# Redesigning a minibinder against a bacterial partition protein

The target is a partition protein from bacteria.

Target sequence: MIAFESKAVINPTAFKEVLLVGGVESATIRVADKGLVLVLRIAGEDRILGQYRGGPRYFRSLDGAVSLLIQHGIYQLEADVKGWKPKTLTKKGGELLSGISIEP

Starting binder sequence: MSEEEKEKIYRLAKEQRKIARERALKGGPEALGKFLRILYENYKKKLKEEGVKEEVSFKEFAKLVKIRFILEGEKEYADKIEEMLKKEQ

Structure prediction before any mutation:
């Protein structure tokens, strides 16, 4: 909700350039309005991984975001999942579990 | 290295990047190469003044300055630094 704009975006080309010199200090997956975003700590500042078209890149799942990090040699990460609704906790996610519930 | 020391290292390198850019704008990217060593000596001095005990080599300093240029979209200057780093072998 908050942090709109002050979140500088790093485009994919620049991201790869920083990776080549070992400049990514840490990676954090965060929840945003359109999905998960990848926040990279670079030279003491946070940047959101962007798209070639511009703007942030959004991931629909933690697996997708983690997969990208693994592809780039990043195996340690943090996730701030406040507000994220995983498949098992979706709006009606209890329907599968309610199959074992007591209601007649 | 402590997070406080990392912050000082990055902040001071960012300050030197601003100076580097100003000098390069006046003399073109070529001026950057001649000035970068002078900036490094000043950077080391400032680190010691702020109590940073970790030594930062010229190569590490130049890499940090290059990263700052990349983050600011100044590709020409970042490429010039990489060019100089290849010659510093």
């Amino acid at each position: 909700m908050i942090a709109f704009e002050s979140k500088a975006v790093i485009n994919p080309t620049a991201f790869k350039e920083v990776l080549l010199v070992g400049g990514v200090e840490s990676a954090t997956i965060r929840v945003a309005d359109k999905g998960l975003v990848l926040v990279l700590r670079i030279a003491g500042e946070d940047r959101i991984l962007g798209q070639y078209r511009g703007g942030p890149r959004y991931f629909r799942s933690l697996d997708g975001a983690v997969s990208l990090l693994i592809q780039h040699g990043i195996y340690q990460l943090e996730a701030d999942v406040k507000g994220w609704k995983p498949k098992t906790l979706t709006k009606k996610g209890g329907e599968l579990l309610s199959g074992i519930s007591i209601e007649p | 290295m402590s997070e406080e020391e990392k912050e000082k290292i990055y902040r001071l390198a960012k300050e030197q990047r601003k100076i580097a850019r100003e000098r390069a704008l006046k003399g073109g990217p070529e001026a950057l190469g001649k000035f970068l060593r002078i900036l490094y000596e000043n950077y080391k001095k400032k680190l010691k003044e702020e109590g940073v005990k970790e030594e930062v080599s010229f190569k590490e300093f130049a890499k940090l300055v290059k990263i700052r240029f990349i983050l600011e979209g100044e590709k020409e200057y970042a490429d010039k630094i990489e060019e100089m780093l290849k010659k510093e072998q």

All structures and outcomes here are computed predictions, and none is a laboratory measurement.

## The binder's contacts with the target's strands and helix

Problem: Does Y10D with K75R make the binder stick better to the target?

Solution: No, predicted binding gets worse. In the starting design, our first reference, binder Tyr10 hydrogen-bonds to target Glu25 and rests against Glu25, Ala43 and Gly44, while binder Lys75 forms a salt bridge with target Glu17. The variant cannot be placed reliably on the target. Aspartate removes the ring and brings a negative charge toward Glu25, a plausible cause, though K75R may contribute.

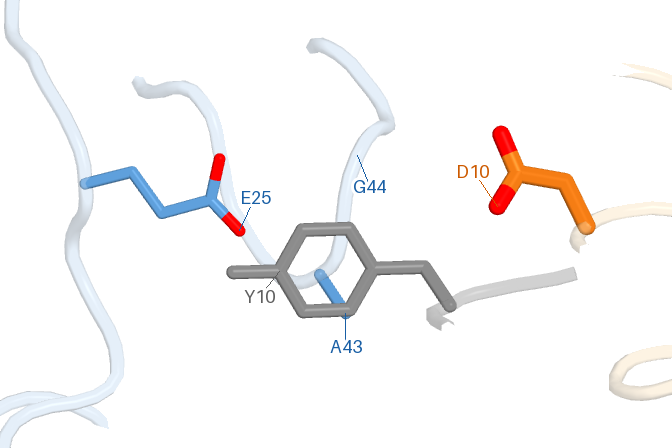
Y10D overlaid on the reference pose near target Glu25, Ala43 and Gly44, with the old side chain gray, the new one orange and target residues blue. Only one of the repeated predictions is pictured each time, with dashes for its possible hydrogen bonds; some don't hold up in repeat predictions, and the text doesn't count them.

Problem: Would L71T with K75Y hurt the binder's grip?

Solution: Yes, it is predicted to weaken binding greatly. Binder Leu71 lies against target Ile42 and Arg47, with a backbone hydrogen bond to the latter. No dependable pose emerges for the variant. Threonine probably covers less of that patch, and tyrosine lacks the charge that pairs binder Lys75 with target Glu17.

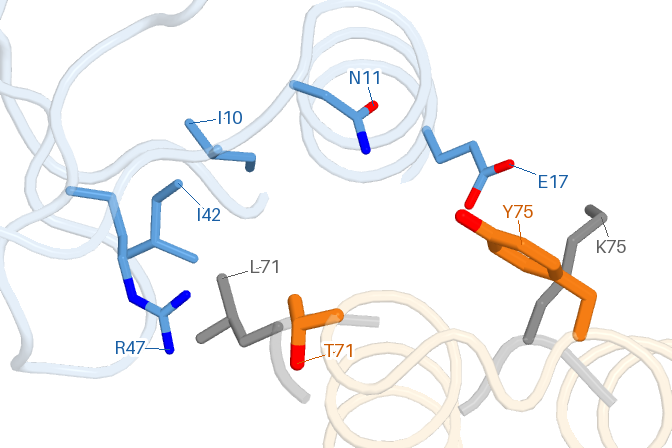
L71T and K75Y overlaid on the reference pose, near target Glu17, Ile42 and Arg47.

Problem: What effect does I67W with L71D have on affinity?

Solution: Predicted affinity decreases. Binder Ile67 touches target Val21 in the reference, but the variant's placement is uncertain. Tryptophan may be too bulky there, and burying a charged aspartate against target Ile42 is likely to be costly.

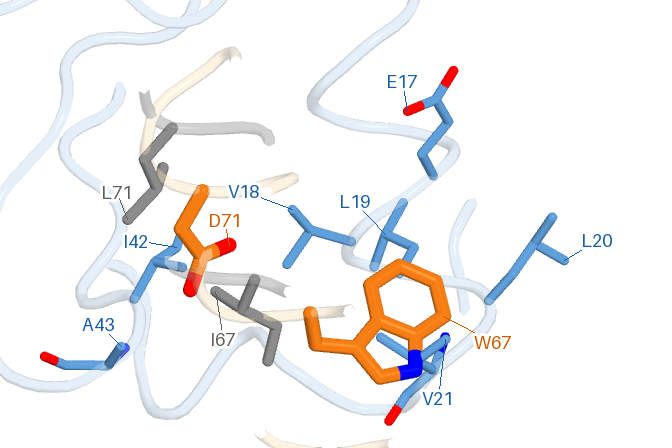
I67W and L71D overlaid on the reference pose, near target Val18, Val21 and Ile42.

## Along the binder's third helix

Problem: After P29D and K63R, does the binder hold the target more or less avidly?

Solution: More avidly, the prediction suggests, and this variant becomes the reference. Binder Lys63 only grazes target Val21, whereas Arg63 settles against it and hydrogen-bonds to its backbone. Arginine's long reach and multiple hydrogen-bond donors suit an exposed backbone carbonyl. Binder position 29, in a loop, makes no lasting contact before or after, so K63R is the likelier contributor, though it is not tested alone.

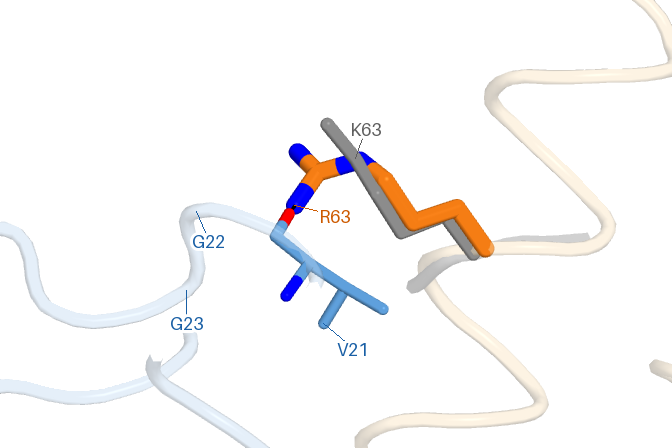
K63R beside target Val21, Gly22 and Gly23.

Problem: Is binding better after A24V and R68F, or not?

Solution: It is predicted to be far worse. Binder Arg68 forms a salt bridge with target Glu45 but also sits near the like charge of target Arg47. Binder Ala24 has no consistent target contact. The variant gives no trustworthy pose, so the contacts cannot tell us whether the trouble lies in losing the arginine or in fitting valine into the binder's first helix.

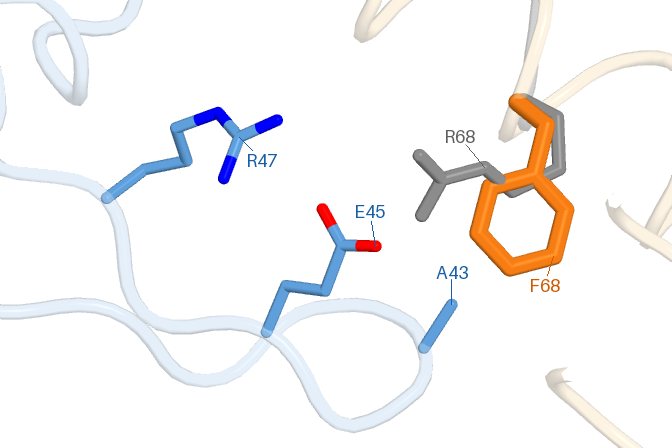
R68F beside target Ala43, Glu45 and Arg47.

Problem: Does R63N with I70F weaken or strengthen binding?

Solution: It sharply weakens predicted binding. Binder Ile70 nestles against Ala14, Glu17 and Val18 on the target's helix, and the variant has no clear docking position. A phenyl ring may crowd that surface, while asparagine may be too short to reach the backbone of target Val21.

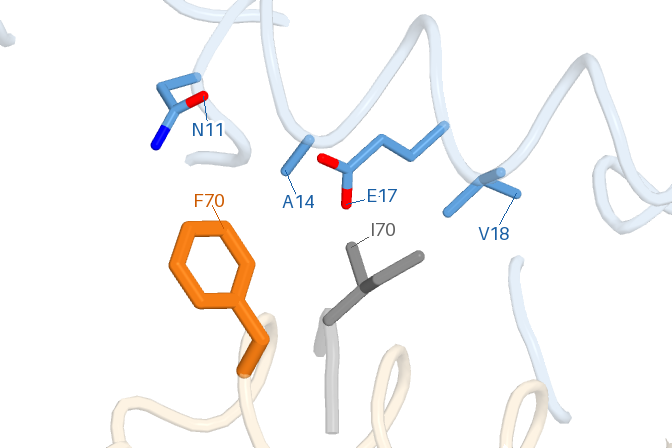
I70F beside target Asn11, Ala14, Glu17 and Val18.

Problem: Do Y10F, K66Q, I67F and R68Y together make the binder stick better?

Solution: No, modelled binding is much worse, and the pose is unresolved. Phenylalanine lacks the hydroxyl that binder Tyr10 can offer target Glu25. Binder Lys66 and Ile67 both lean on target Val21 in the reference, and tyrosine at binder position 68 cannot form a salt bridge with target Glu45. With so much altered, no single replacement can be blamed.

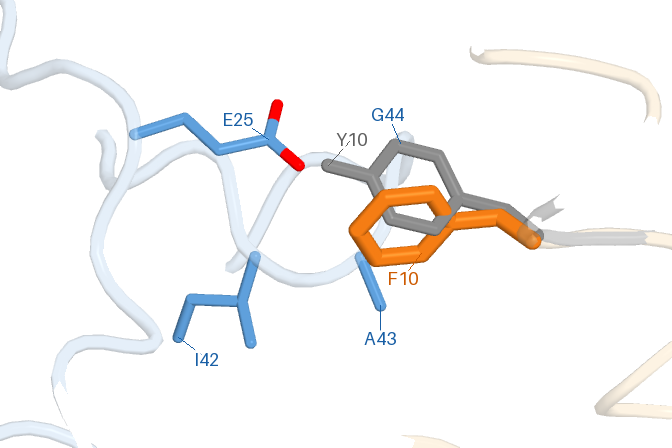
Y10F overlaid on the reference pose, near target Glu25, Ala43 and Gly44.

Problem: Would R63N with I70H loosen the binder's grip?

Solution: Yes, a large loss of binding is predicted, with no reliable pose. The binder again gives up the arginine that reaches target Val21. Histidine also puts a polar ring where isoleucine meets target Ala14 and Val18, probably a poor match for those nonpolar side chains.

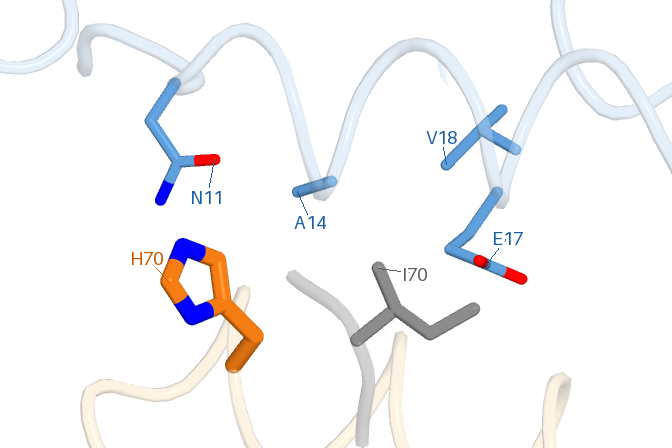
I70H beside target Asn11, Ala14, Glu17 and Val18.

Problem: How do K14R, R63F, I70K and L71P affect affinity?

Solution: Computed affinity falls steeply, and the binder's placement becomes uncertain. Arginine could in principle keep binder Lys14's salt bridge with target Glu45, but phenylalanine's side chain cannot hydrogen-bond to target Val21, and lysine brings charge toward target Ala14 and Val18. Proline replaces the leucine touching target Ile42 and may also distort the binder's helix.

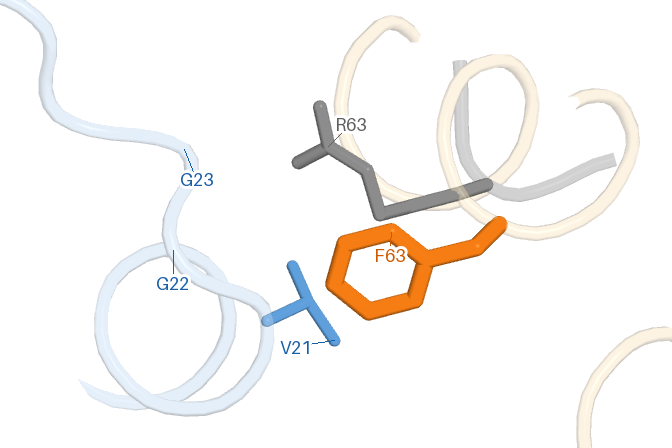
R63F overlaid on the reference pose, near target Val21, Gly22 and Gly23.

Problem: After I67T and L71R, does the binder bind more or less avidly?

Solution: Far less avidly, according to the prediction. Binder Ile67 and Leu71 make hydrophobic contacts with target Val21 and Ile42, respectively, and the variant finds no convincing pose. Both new side chains are more polar, and the arginine may also be repelled by target Arg47.

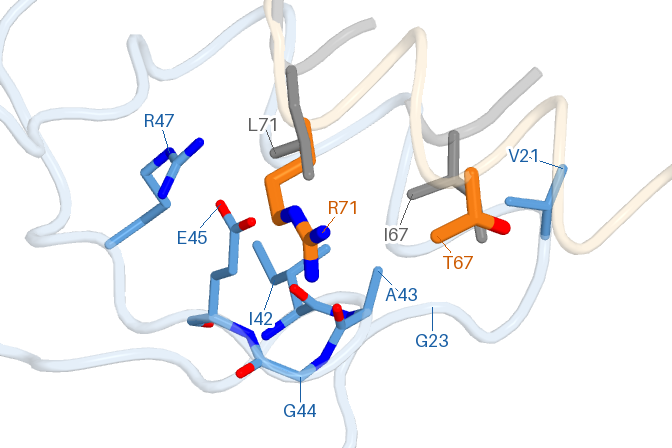
L71R and I67T overlaid on the reference pose, near target Val21, Ile42 and Arg47.

Problem: Is binding better after K66L and I70W?

Solution: No, it is expected to be much worse, and the modelled complex is too uncertain to interpret. Leucine could plausibly preserve binder Lys66's contact with target Val21. Suspicion therefore falls more on tryptophan, which is far larger than the isoleucine fitted against target Ala14, Glu17 and Val18, though the two effects are not separated.

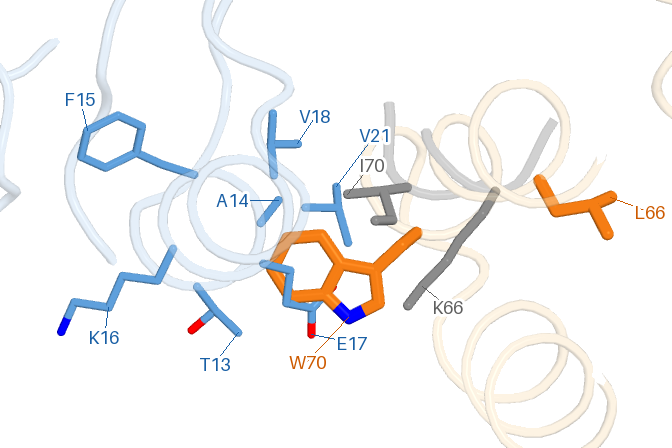
I70W and K66L overlaid on the reference pose, near target Ala14, Glu17, Val18 and Val21.

Problem: Does S57D with R63K weaken or strengthen binding?

Solution: It weakens predicted binding. Binder Lys63 still rests on target Val21, but the hydrogen bond to that backbone disappears. Binder Leu71 regains its backbone hydrogen bond to target Arg47, apparently without making up the difference. This supports a role for Arg63, although S57D, in a binder loop with no persistent target contact either way, could act indirectly.

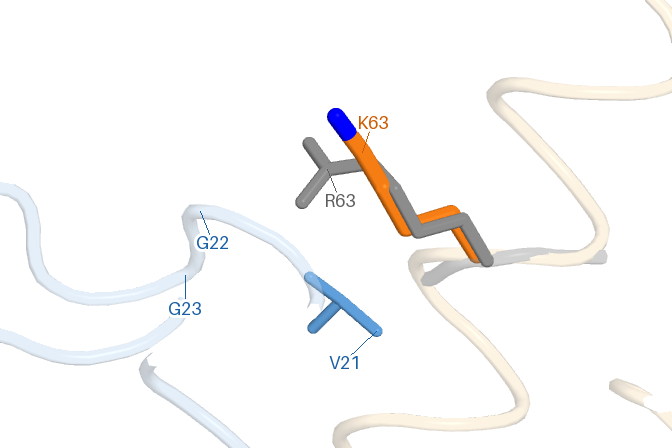
R63K beside target Val21, Gly22 and Gly23.

Problem: Does R68L with K75H help the binder stick to the target?

Solution: No, predicted binding is far worse, with no settled pose. In the reference, binder Arg68 pairs with target Glu45, and binder Lys75 both touches and pairs with target Glu17. Leucine is uncharged and histidine is mostly neutral, so removing both salt bridges at once may explain the loss.

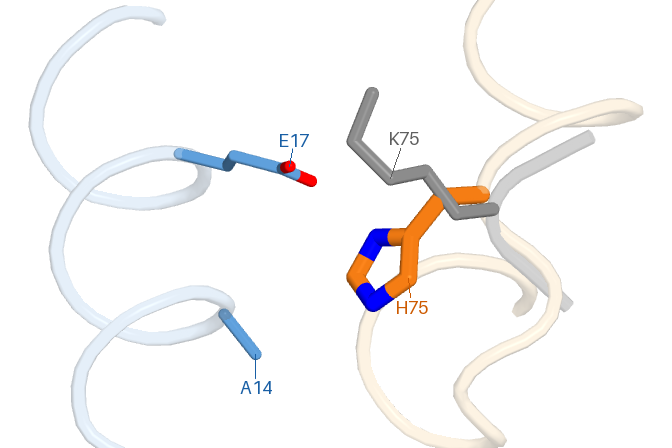
K75H beside target Ala14 and Glu17.

Problem: Would I67T with I70H hurt the binder's grip?

Solution: Yes, modelled binding weakens greatly. The two binder isoleucines cover a largely nonpolar stretch that includes target Ala14, Val18 and Val21. The variant cannot be positioned with confidence, and its more polar side chains probably cover that stretch poorly. The reference still carries only P29D and K63R.

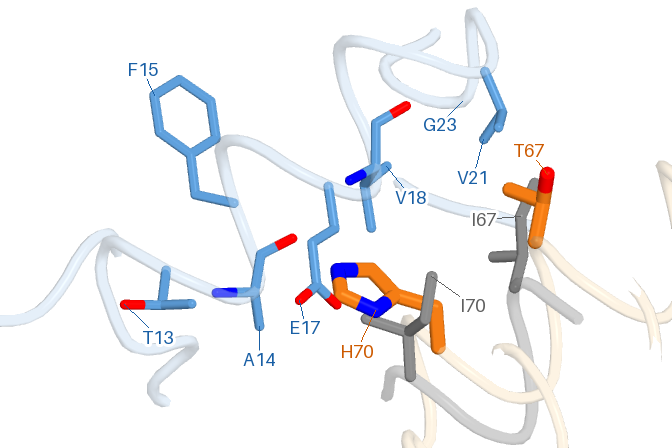
I70H and I67T overlaid on the reference pose, near target Ala14, Val18 and Val21.

## The flanking helices and the patch around target Ala43

Problem: What do L12F, Q16E, L25K and M84S do to affinity?

Solution: Predicted affinity increases, and all four replacements pass into the new reference. None of these positions, in the binder's first and fourth helices, touches the target consistently before or after. Elsewhere, binder Arg68 gains a hydrogen bond to the backbone of target Ala43. A subtle shift in helix packing is possible, but the contacts do not show which replacement matters or how.

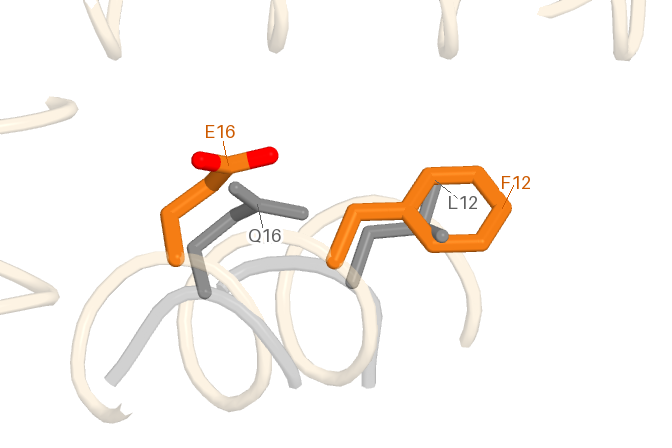
L12F and Q16E, with no target residue close enough to be drawn.

Problem: After R68F and A78F, does the binder bind more or less avidly?

Solution: Much more avidly, by prediction, and this variant becomes the reference. Binder position 68 gives up its salt bridge with target Glu45 and its hydrogen bond to target Ala43, and the new ring lies against Ala43 instead. The like-charge pairing with target Arg47 is gone too. Binder Lys66 renews its contact with target Val21, while binder position 78 has no regular target contact as either residue.

R68F also appears in the much poorer variant with A24V, so its effect seems to depend on context. Nonpolar packing and relief from repulsion may pay off here because of Phe78, the four preceding replacements, or simply the absence of Val24 in the binder.

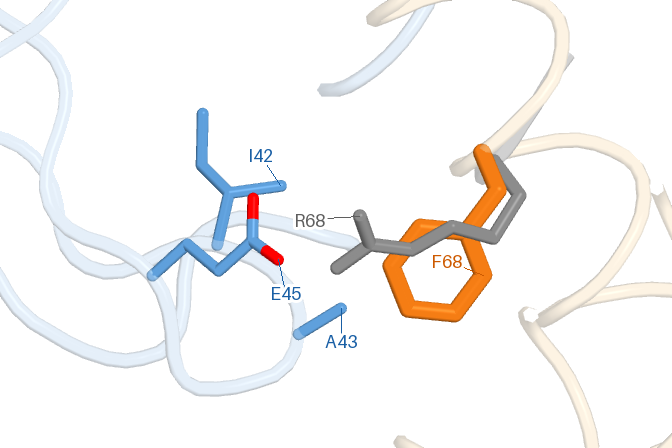
R68F beside target Ile42, Ala43 and Glu45.

Problem: Is binding better after Y10I and L71Q, or not?

Solution: It is computed to be far worse, with no credible pose, so the reference stands. Isoleucine cannot reproduce binder Tyr10's hydrogen bond to target Glu25 or lay a ring against Ala43 and Gly44. Glutamine introduces a polar amide where binder Leu71 meets target Ile42 and Arg47. Either loss could matter.

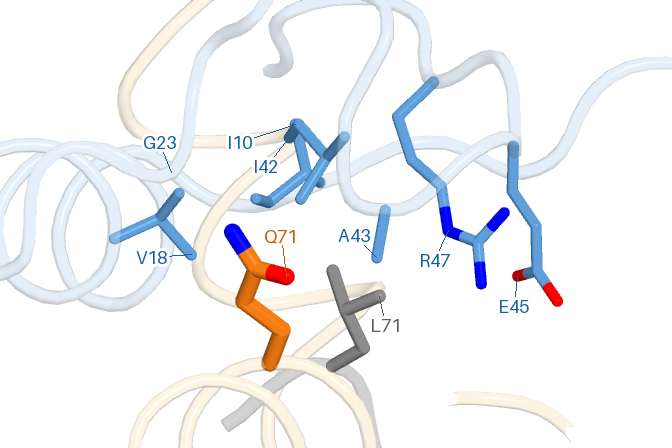
L71Q overlaid on the reference pose, near target Ile42, Ala43, Glu45 and Arg47.

## The whole interface

The best design overall is the variant that adds R68F and A78F to the earlier P29D, K63R, L12F, Q16E, L25K and M84S. Its interface is modelled with confidence, and it is predicted to bind far better than the start.

Final binder sequence: MSEEEKEKIYRFAKEERKIARERAKKGGDEALGKFLRILYENYKKKLKEEGVKEEVSFKEFARLVKIFFILEGEKEYFDKIEESLKKEQ

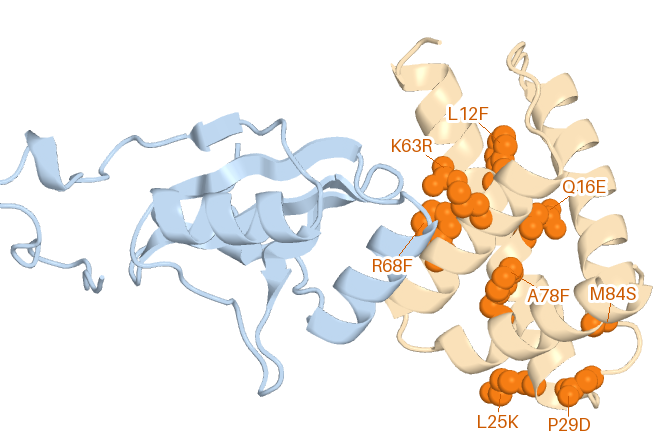
The final complex, with the target pale blue, the binder pale orange and side chains that differ from the start shown as orange spheres.

The predictions favor an aliphatic core on the binder's third helix: Ile67 against target Val21, Ile70 against target Ala14, Glu17 and Val18, and Leu71 against target Ile42 and Arg47. Every variant that puts an aromatic, polar or charged residue or a proline into this core fares worse, although each carries more than one replacement.

Around that core, they favor arginine at binder position 63, which in the final design hydrogen-bonds to the backbone of target Val21 and Gly22. They also favor keeping binder Tyr10 for its ring and its hydrogen bond to target Glu25, binder Lys14 for its salt bridge with target Glu45, and binder Lys66 and Lys75 against target Val21 and Glu17, respectively.

At binder position 68, where the target presents both charges, phenylalanine against target Ala43 is favored in the final sequence but not in every background, so positions outside the interface deserve attention too. The changes to avoid, on these predictions, are added bulk or polarity in the core, shorter side chains at binder position 63, and new like charges facing target Glu25 or Arg47.